The target was the sulfur carrier subunit of molybdopterin synthase from Agaricomycotina, a small protein involved in making the molybdenum cofactor. Its binding site spanned strands, loops and part of a helix, with hydrophobic side chains lying beside many acidic ones. The binder was an antibody Fv.

Target sequence: MALSQSITILYFAAASTSTGLTTETVPIPESGSLPLNDLPKILISRHPNASGLNDILESSQWSIDAEMVEEPERVVLKGGEEVAVICPVSGG

Starting design: VH: QVQLQQPGAELVKPGASVKLSCKASGYTFTIIVMNWVKQRPGQGLEWIGNIFLTVGRAHYNEKFKNKATLTVDTSSSTAYMQLSSLTSDDSAVYYCANRGYPSAYWGQGTLVTVSA VL: DIVMTQAAPSVPVTPGESVSISCRSSKSLVGSDGYTRLYWFLQRPGQSPQLLIYRASNRASGVPDRFSGSGSGTAFTLRISRVEAEDVGVYYCLQSLRGLSTFGAGTKLELK

Modelled complex:
Amino acid sequence: MALSQSITILYFAAASTSTGLTTETVPIPESGSLPLNDLPKILISRHPNASGLNDILESSQWSIDAEMVEEPERVVLKGGEEVAVICPVSGG
Amino acid sequence: QVQLQQPGAELVKPGASVKLSCKASGYTFTIIVMNWVKQRPGQGLEWIGNIFLTVGRAHYNEKFKNKATLTVDTSSSTAYMQLSSLTSDDSAVYYCANRGYPSAYWGQGTLVTVSA
Amino acid sequence: DIVMTQAAPSVPVTPGESVSISCRSSKSLVGSDGYTRLYWFLQRPGQSPQLLIYRASNRASGVPDRFSGSGSGTAFTLRISRVEAEDVGVYYCLQSLRGLSTFGAGTKLELK
Repeated sequence: MALSQSITILYFAAASTSTGLTTETVPIPESGSLPLNDLPKILISRHPNASGLNDILESSQWSIDAEMVEEPERVVLKGGEEVAVICPVSGG
Repeated sequence: QVQLQQPGAELVKPGASVKLSCKASGYTFTIIVMNWVKQRPGQGLEWIGNIFLTVGRAHYNEKFKNKATLTVDTSSSTAYMQLSSLTSDDSAVYYCANRGYPSAYWGQGTLVTVSA
Repeated sequence: DIVMTQAAPSVPVTPGESVSISCRSSKSLVGSDGYTRLYWFLQRPGQSPQLLIYRASNRASGVPDRFSGSGSGTAFTLRISRVEAEDVGVYYCLQSLRGLSTFGAGTKLELK
């Protein structure tokens, strides 16, 4: 049995509207790792009809396992992570 | 100026349920995930679970998954925790908290008393 | 699941002395970003907990520099140099790997 070979994506707000999803499972490449900075291209390619998704992802922050990511360039996903697209929100 | 507002106390009967609120106000950009924490009198902190304030995705400590239910009202920036089938073991202070960095915000806690 | 151990339930200290509080985890707390997901909180008597240290070694906003955190992997230390009266309270470590959190049992700092 292969270990966890996928990640879970959570979509909120504009990202959910754009993709039509609240969650999705994305496989990890056969190399066994996925740099976080490569994830936007993968999500865009999986949703060719999601207008505006590129701009949404560029303006959003990430959360991994319920913790905000400060330095996306440091993040390498190995499988089993829960990755959330955090869109900017107005203060309440 | 972020504030997490919790009611001070709830008195409830054994076997009942109670729904605790935690309203976030002020600069809320840094409050994406709300945590809930239990503390019995004279005892330590126990993490119950968390929930995304923008949508109802929740995660639970296995110990509490049949006791606590976390929900959110996104329009009012209010998180809720319902505790079911209350017993005296549920008498405690319940905090809501955000672990933002470099700052964290905690509510003042709600004292739940389960009185037979 | 991850067990967090604070072996000392209390530590007596004389004001002006330095003290170290230990915390161990049952597994590595290094996340996908290479940061260690270990946090320290202080709860003073009658108050809500407050964050002291995040990611094992970073001081939270407003925390005096006499507080420092160190350690990696599974063994962590909170050091308080020149302890003051307002440092009295219970110190908790917390792990937050994989979106689930666990507190240690706490270590009470007592003035002698």

All structures and effects on binding were computed, and none was tested by experiment. Each step mutated the working design, the best one found up to that point, and was compared with it. Numbering runs sequentially along each chain. Binder residues are marked VH or VL, and unmarked residues belong to the target.

## Step 1: VH 29 and VL 96

VH p.Phe29Leu / VL p.Ser96Asn left predicted binding about the same. VH Phe29, in CDR-H1, had only grazed Gln61, and leucine made no steady contact. In CDR-L3, VL Asn96 donated a hydrogen bond to Glu67 just as serine had, so either small polar residue appeared to serve. The starting design was retained.

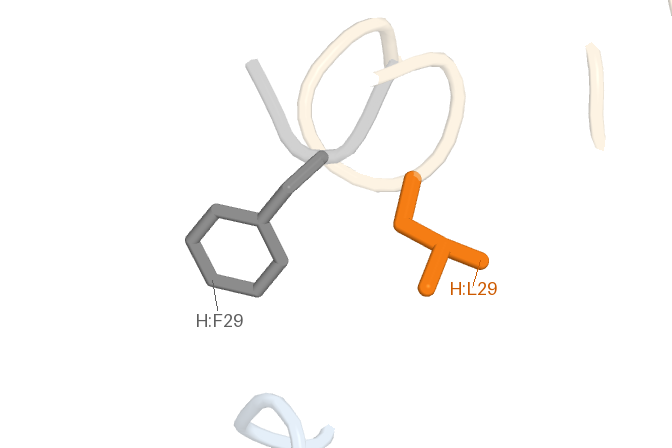
VH p.Phe29Leu, with the old binder laid onto the new pose and no target residue near enough to draw; close-ups show old side chains in gray, new ones in orange and target residues in blue. These views use one predicted model apiece and draw its polar contacts as dashes; only those that persist from model to model count as bonds in the text.

## Step 2: VH 52 and VL 98

VH p.Phe52Asn / VL p.Arg98Ser was disfavored by the calculation and discarded. The ring of VH Phe52, in CDR-H2, had covered Leu10, Phe12, Ala66 and Ala84, whereas asparagine scarcely reached Ala84. VL Ser98, in CDR-L3, lost the arginine's salt bridge to Asp65 and its hydrogen bond to the Gly80 backbone. Either the uncovered hydrophobic surface or the lost polar links could have been responsible.

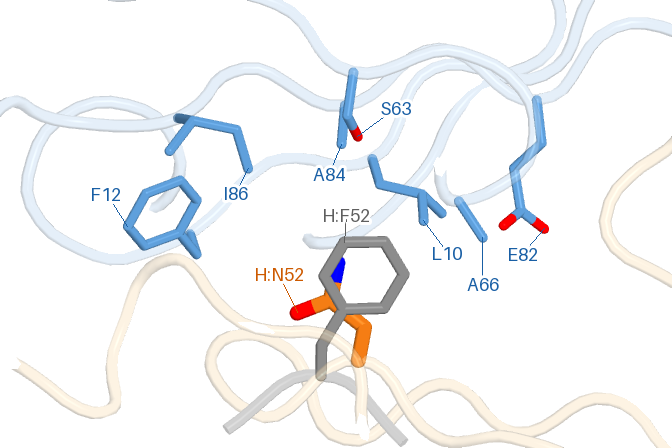
VH p.Phe52Asn among target Leu10, Phe12, Ala66 and Ala84.

## Step 3: VH 50 and VL 35

With VH p.Asn50Tyr / VL p.Tyr35Gln, the prediction hardly moved, and neither mutation was kept. The larger VH Tyr50, in CDR-H2, rested against Ala66, which asparagine had only brushed. In CDR-L1, VL Gln35 gave up the tyrosine's hydrogen bond to Glu71 and its packing against Arg74, and VL Asp33 lost its backbone hydrogen bond to Arg74. Gain and loss may have canceled, or both may have been small.

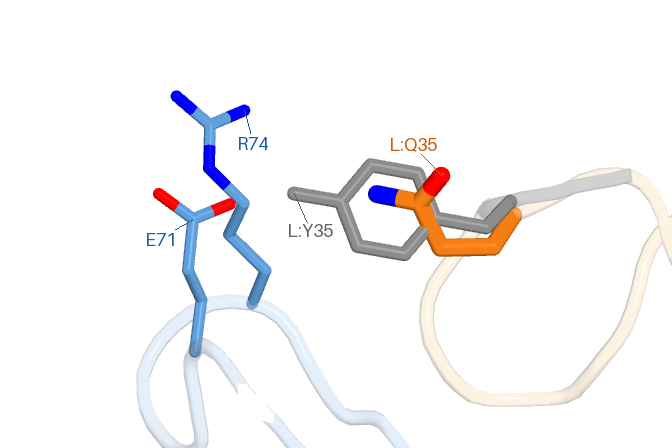
VL p.Tyr35Gln beside target Glu71 and Arg74.

## Step 4: VH 28 and VH 57

VH p.Thr28Ser / p.Arg57Phe made no appreciable difference to the calculation and was set aside. VH 28, in CDR-H1, had no steady contact in either form. In CDR-H2, VH Phe57 preserved the arginine's packing against Leu10 but could not form its salt bridge to Glu82. That charge pair therefore seemed dispensable, at least with a ring in its place.

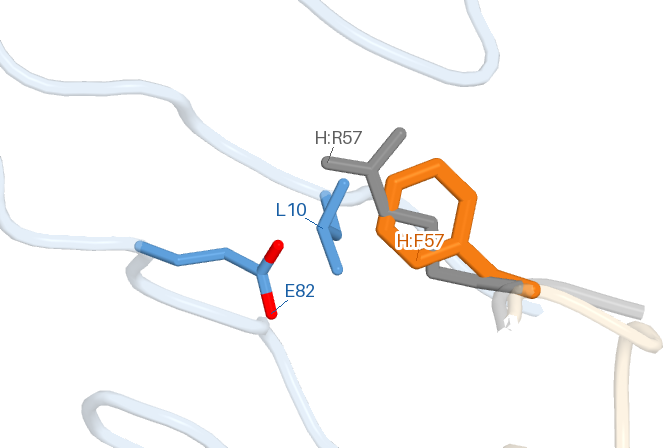
VH p.Arg57Phe with target Leu10 and Glu82.

## Step 5: VH 55 and VH 57

VH p.Val55Phe / p.Arg57Tyr gave a better predicted binder, which became the working design. Both CDR-H2 positions kept their hydrophobic partners, VH Phe55 lying against Phe12 and VH Tyr57 against Leu10, although the salt bridge to Glu82 disappeared. VH Phe52 withdrew from Leu10 and Phe12, while VL Arg98 traded its bond to the Gly80 backbone for a salt bridge to Glu81.

Broad aromatic faces plausibly covered this hydrophobic patch more fully. A ring at VH 57 had not helped in step 4, which pointed toward VH Phe55, but the two mutations were not separated.

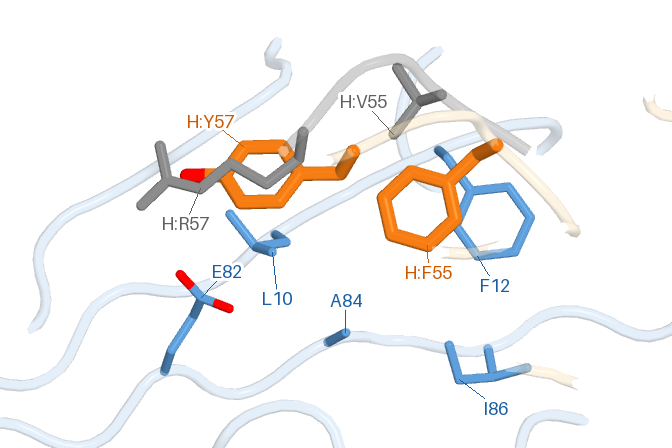
VH p.Val55Phe / p.Arg57Tyr near target Leu10, Phe12 and Glu82.

## Step 6: VL 32 and VL 39

The calculation disfavored VL p.Ser32Glu / p.Tyr39Ile, and the pair was dropped. VL Ser32, in CDR-L1, had hydrogen-bonded to Glu81 and paired backbone to backbone with Val76. Glutamate lost both bonds and brought a negative charge close to Asp65 and Glu81. VL Ile39 lacked the hydroxyl that had bonded to Glu67. Repulsion and missing donors probably outweighed a new hydrogen bond between VH Tyr57 and Glu82.

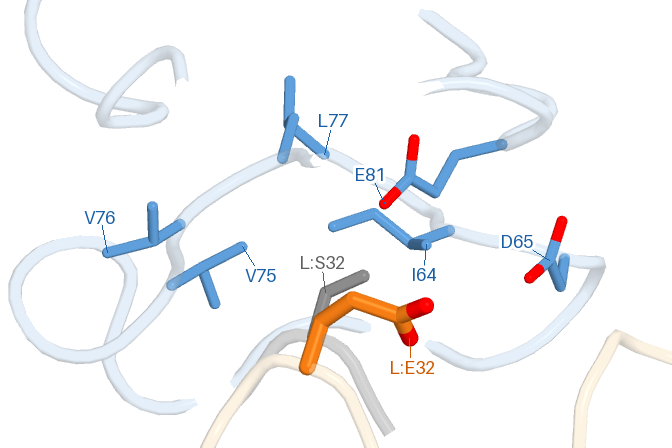
VL p.Ser32Glu near target Asp65, Val76 and Glu81.

## Step 7: VH 59 and VL 33

VH p.His59Asn / VL p.Asp33Ile was a far poorer predicted binder and was rejected. VH His59, in CDR-H2, had both packed against Glu82 and hydrogen-bonded to it. VL Asp33, in CDR-L1, had touched Val75 and made the backbone hydrogen bond to Arg74. The mutant could not be placed on the target with confidence, so its contacts offered no explanation and neither mutation could be singled out.

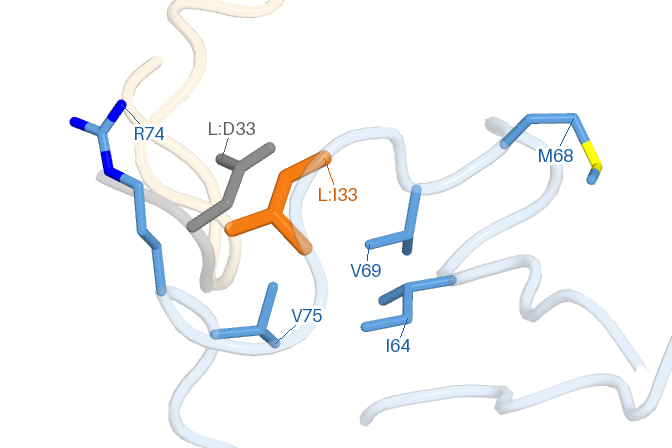
VL p.Asp33Ile with target Val69, Arg74 and Val75.

## Step 8: VH 33 and VL 35

VH p.Val33Asp / VL p.Tyr35Phe was strongly disfavored by the calculation, leaving the working design unchanged. VH 33, in CDR-H1, still only skimmed Ala66, but now carried a negative charge toward an acidic target. VL Phe35 lost the bond to Glu71 and most of the contact with Arg74. VH Phe52 also left Ala84, and the backbone bonds from VL Asp33 to Arg74 and VL Gly99 to Asp65 broke. Since replacing VL Tyr35 had been tolerated in step 3, the new aspartate was the likelier cause.

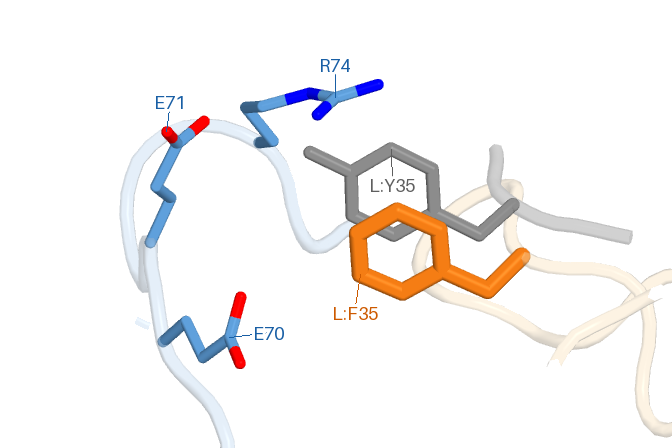
VL p.Tyr35Phe beside target Glu70, Glu71 and Arg74.

## Step 9: VH 32 and VL 33

A poorer predicted binder resulted from VH p.Ile32Lys / VL p.Asp33Gln, and it was not retained. VH Ile32, in CDR-H1, had made a hydrophobic contact with Met68, whereas lysine found no steady partner despite the target's acidity. VL Gln33 lay against Val69 and Val75 but lost the backbone bond to Arg74. Extra packing by VH Phe55 on Ile86 and VH Tyr57 on Phe12 evidently did not compensate.

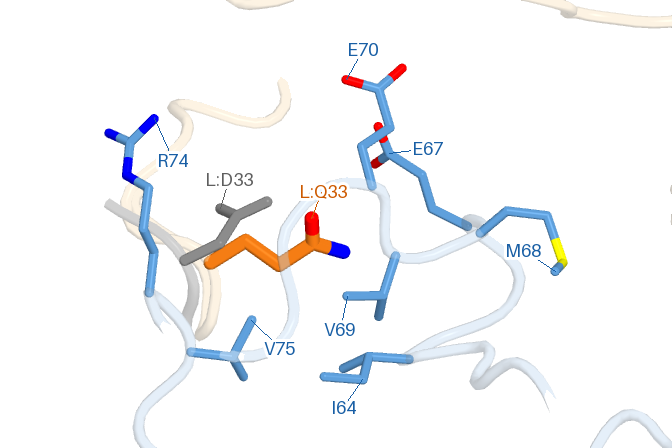
VL p.Asp33Gln near target Val69, Arg74 and Val75.

## Step 10: VH 55 and VH 57

VH p.Phe55Ser / p.Tyr57Asn was disfavored by the calculation, so both rings stayed. VH Ser55 still touched Phe12, but VH Asn57 hardly reached Leu10. VH Phe52 returned to Phe12 and VL Arg55 bonded to the Met68 backbone, while VL Arg98 lost its salt bridge to Asp65. Small polar side chains were probably an inadequate cover for the hydrophobic patch.

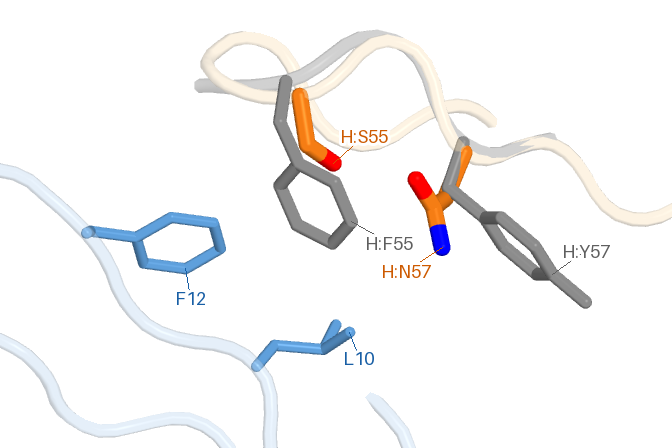
VH p.Phe55Ser / p.Tyr57Asn with target Leu10 and Phe12, the old binder laid onto the new pose.

## Step 11: VH 33 and VL 34

Predicted binding was essentially unchanged by VH p.Val33Phe / VL p.Gly34Pro, and the working design stood. VH Phe33 reached Ser63, Ala66 and Met68, and VL Pro34, in CDR-L1, settled against Arg74. However, VL Asp33 and VL Tyr35 lost their contacts with Arg74, and other polar links were exchanged. VH 33 apparently had room for a large nonpolar residue, although the added contacts brought no net gain.

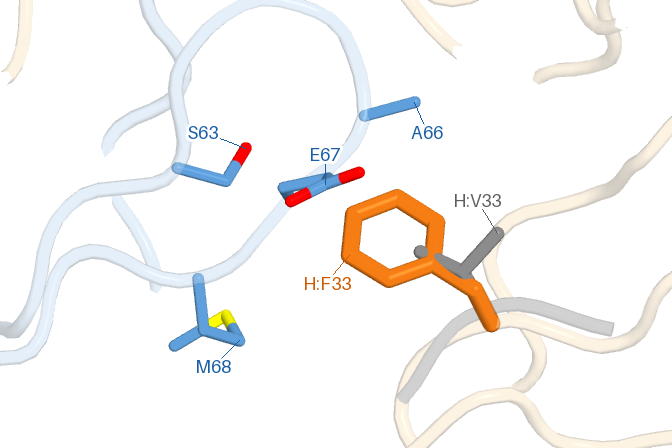
VH p.Val33Phe among target Ser63, Ala66 and Met68.

## Step 12: VH 55 and VL 35

VH p.Phe55Val / VL p.Tyr35Gln yielded a poorer predicted binder and was abandoned. VH Val55 still met Phe12, now joined by VH Phe52 and VH Tyr57. VL Gln35 made no steady contact, and VL Asp33 again lost its backbone bond to Arg74. The same glutamine had been tolerated in step 3, albeit with a different partner mutation, so the result supported a preference for the larger ring at VH 55.

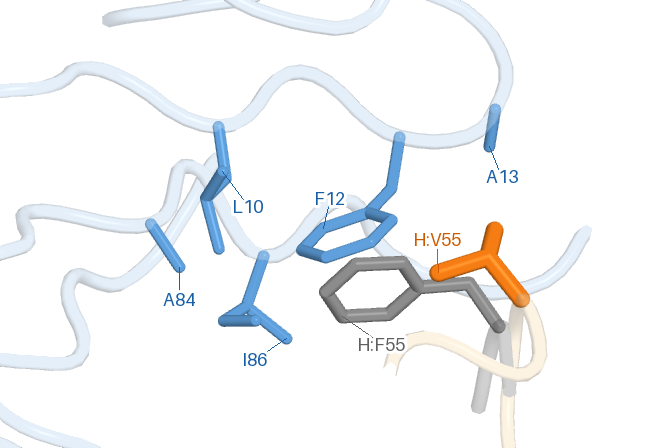
VH p.Phe55Val near target Leu10, Phe12 and Ile86.

## Step 13: VL 34 and VL 98

The calculation neither favored nor disfavored VL p.Gly34Leu / p.Arg98Thr, which was not carried forward. VL Leu34 only brushed Arg74, as glycine had. VL Thr98 surrendered salt bridges to Asp65 and Glu81, a hydrogen bond to the Gly79 backbone and packing on Gly80, and VL Asp33 lost its bond to Arg74. The contacts did not explain why so much loss was tolerated. In hindsight, the setback in step 2 probably owed more to removing VH Phe52.

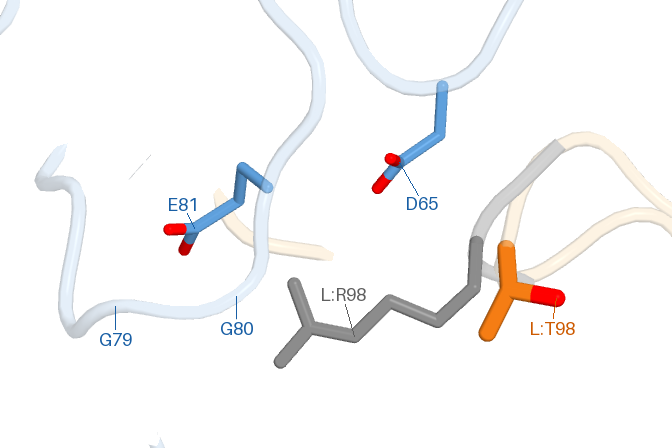
VL p.Arg98Thr with target Asp65, Gly79, Gly80 and Glu81.

## Step 14: VH 52 and VH 57

VH p.Phe52Ile / p.Tyr57Ile produced a much poorer predicted binder and was discarded. VH Phe52 had lain across Ser63, Ala66 and Ala84, whereas isoleucine merely grazed Leu10 and Glu82. VH Ile57 kept the contact with Leu10 and VH Phe55 picked up Ala84, but VH His59 stopped packing against Glu82. Hydrophobicity alone seemed insufficient, probably because a branched side chain could not match the reach and flat face of the ring at VH 52.

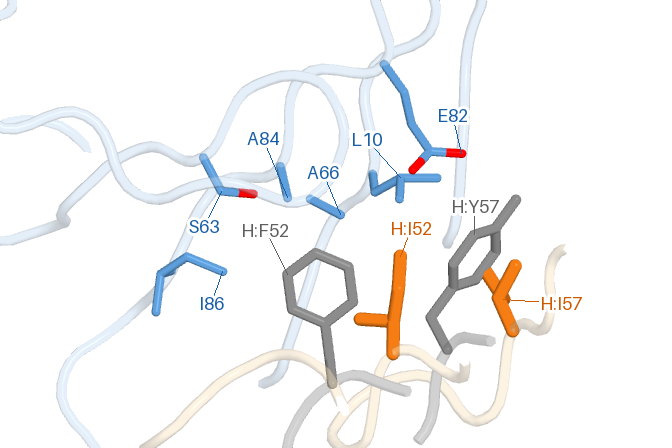
VH p.Phe52Ile / p.Tyr57Ile among target Leu10, Ser63, Ala66, Glu82 and Ala84.

## Step 15: VH 32 and VH 54

VH p.Ile32Val / p.Thr54Val was favored by the calculation and became the working design. VH Val32 kept the contact with Met68 despite being one carbon smaller. In CDR-H2, VH Val54 replaced the threonine hydroxyl with a methyl group, retaining Phe12 and adding Val89. This nonpolar extension was the more evident explanation, although neither mutation was tested alone.

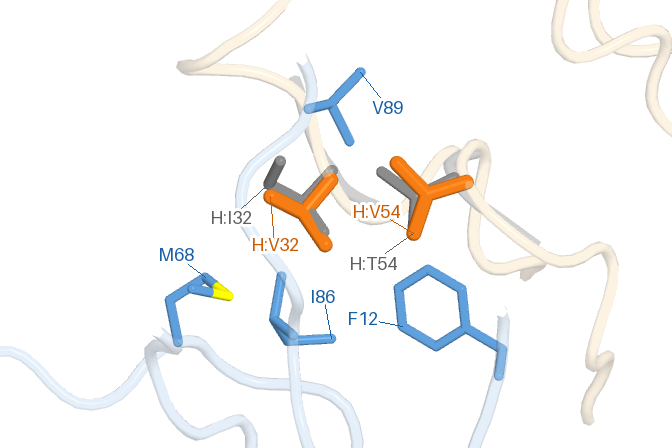
VH p.Ile32Val / p.Thr54Val with target Phe12, Met68, Ile86 and Val89.

## Step 16: VH 99 and VH 103

VH p.Arg99Leu / p.Ser103Glu left the prediction about level and was not adopted. Neither CDR-H3 position had a steady target contact before or after mutation, the starting salt bridge from VH Arg99 to Glu67 having already lapsed. Elsewhere, VL Tyr35 gained packing on Glu71. The shift toward negative charge was presumably tolerated because it lay outside the contact surface.

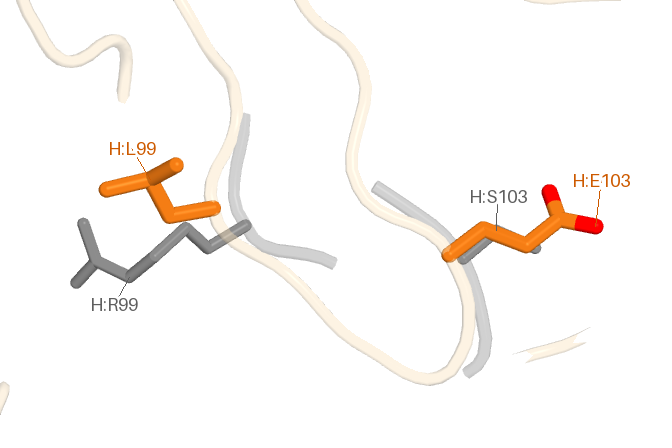
VH p.Arg99Leu / p.Ser103Glu, with no target residue near enough to draw.

## What the target wants from a binder

The best design was that of step 15, carrying VH p.Ile32Val / p.Thr54Val / p.Val55Phe / p.Arg57Tyr. It was a far better predicted binder than the starting design, with a confidently modeled interface.

Final design: VH: QVQLQQPGAELVKPGASVKLSCKASGYTFTIVVMNWVKQRPGQGLEWIGNIFLVFGYAHYNEKFKNKATLTVDTSSSTAYMQLSSLTSDDSAVYYCANRGYPSAYWGQGTLVTVSA VL: DIVMTQAAPSVPVTPGESVSISCRSSKSLVGSDGYTRLYWFLQRPGQSPQLLIYRASNRASGVPDRFSGSGSGTAFTLRISRVEAEDVGVYYCLQSLRGLSTFGAGTKLELK

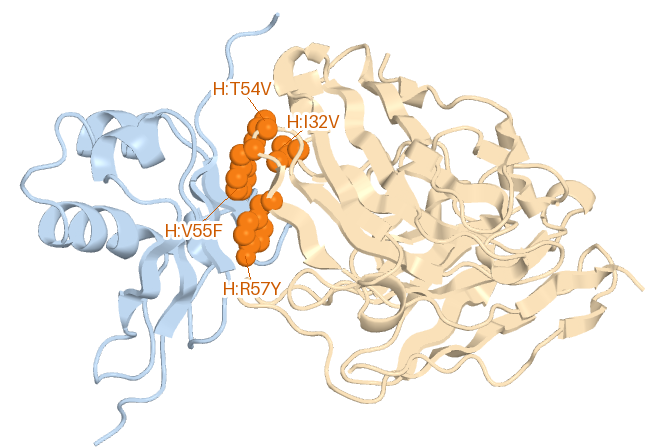
The final complex, with the target in pale blue, the binder in pale orange and the side chains that differ from the start as orange spheres.

Above all, the predictions favored aromatic and nonpolar coverage of the target's hydrophobic surface. VH Phe52 lay across Ser63, Ala66, Ala84 and Ile86, while VH Phe55 and VH Tyr57 together covered Leu10 and Phe12. Small nonpolar residues completed the contact: VH Val54 against Phe12 and Val89, VH Val32 against Met68 and VH Val33 against Ala66.

The acidic residues were met by hydrogen-bond donors and positive charges. VH His59 engaged Glu82, VL Ser32 engaged Glu81, and VH Tyr101, VL Arg37 and VL Tyr39 converged on Glu67. VL Arg55 paired with Glu70, while VL Ser32 and VL Gly99 made backbone bonds to Val76 and Asp65. VL Tyr35 and VL Arg98 also made polar contacts, yet each could be replaced in at least one variant without a net predicted loss.

The predictions argued against removing the CDR-H2 rings, placing acids at VL 32 or VH 33, introducing lysine at VH 32, and replacing VL Asp33. Because mutations came in pairs, each of these cautions remained an inference.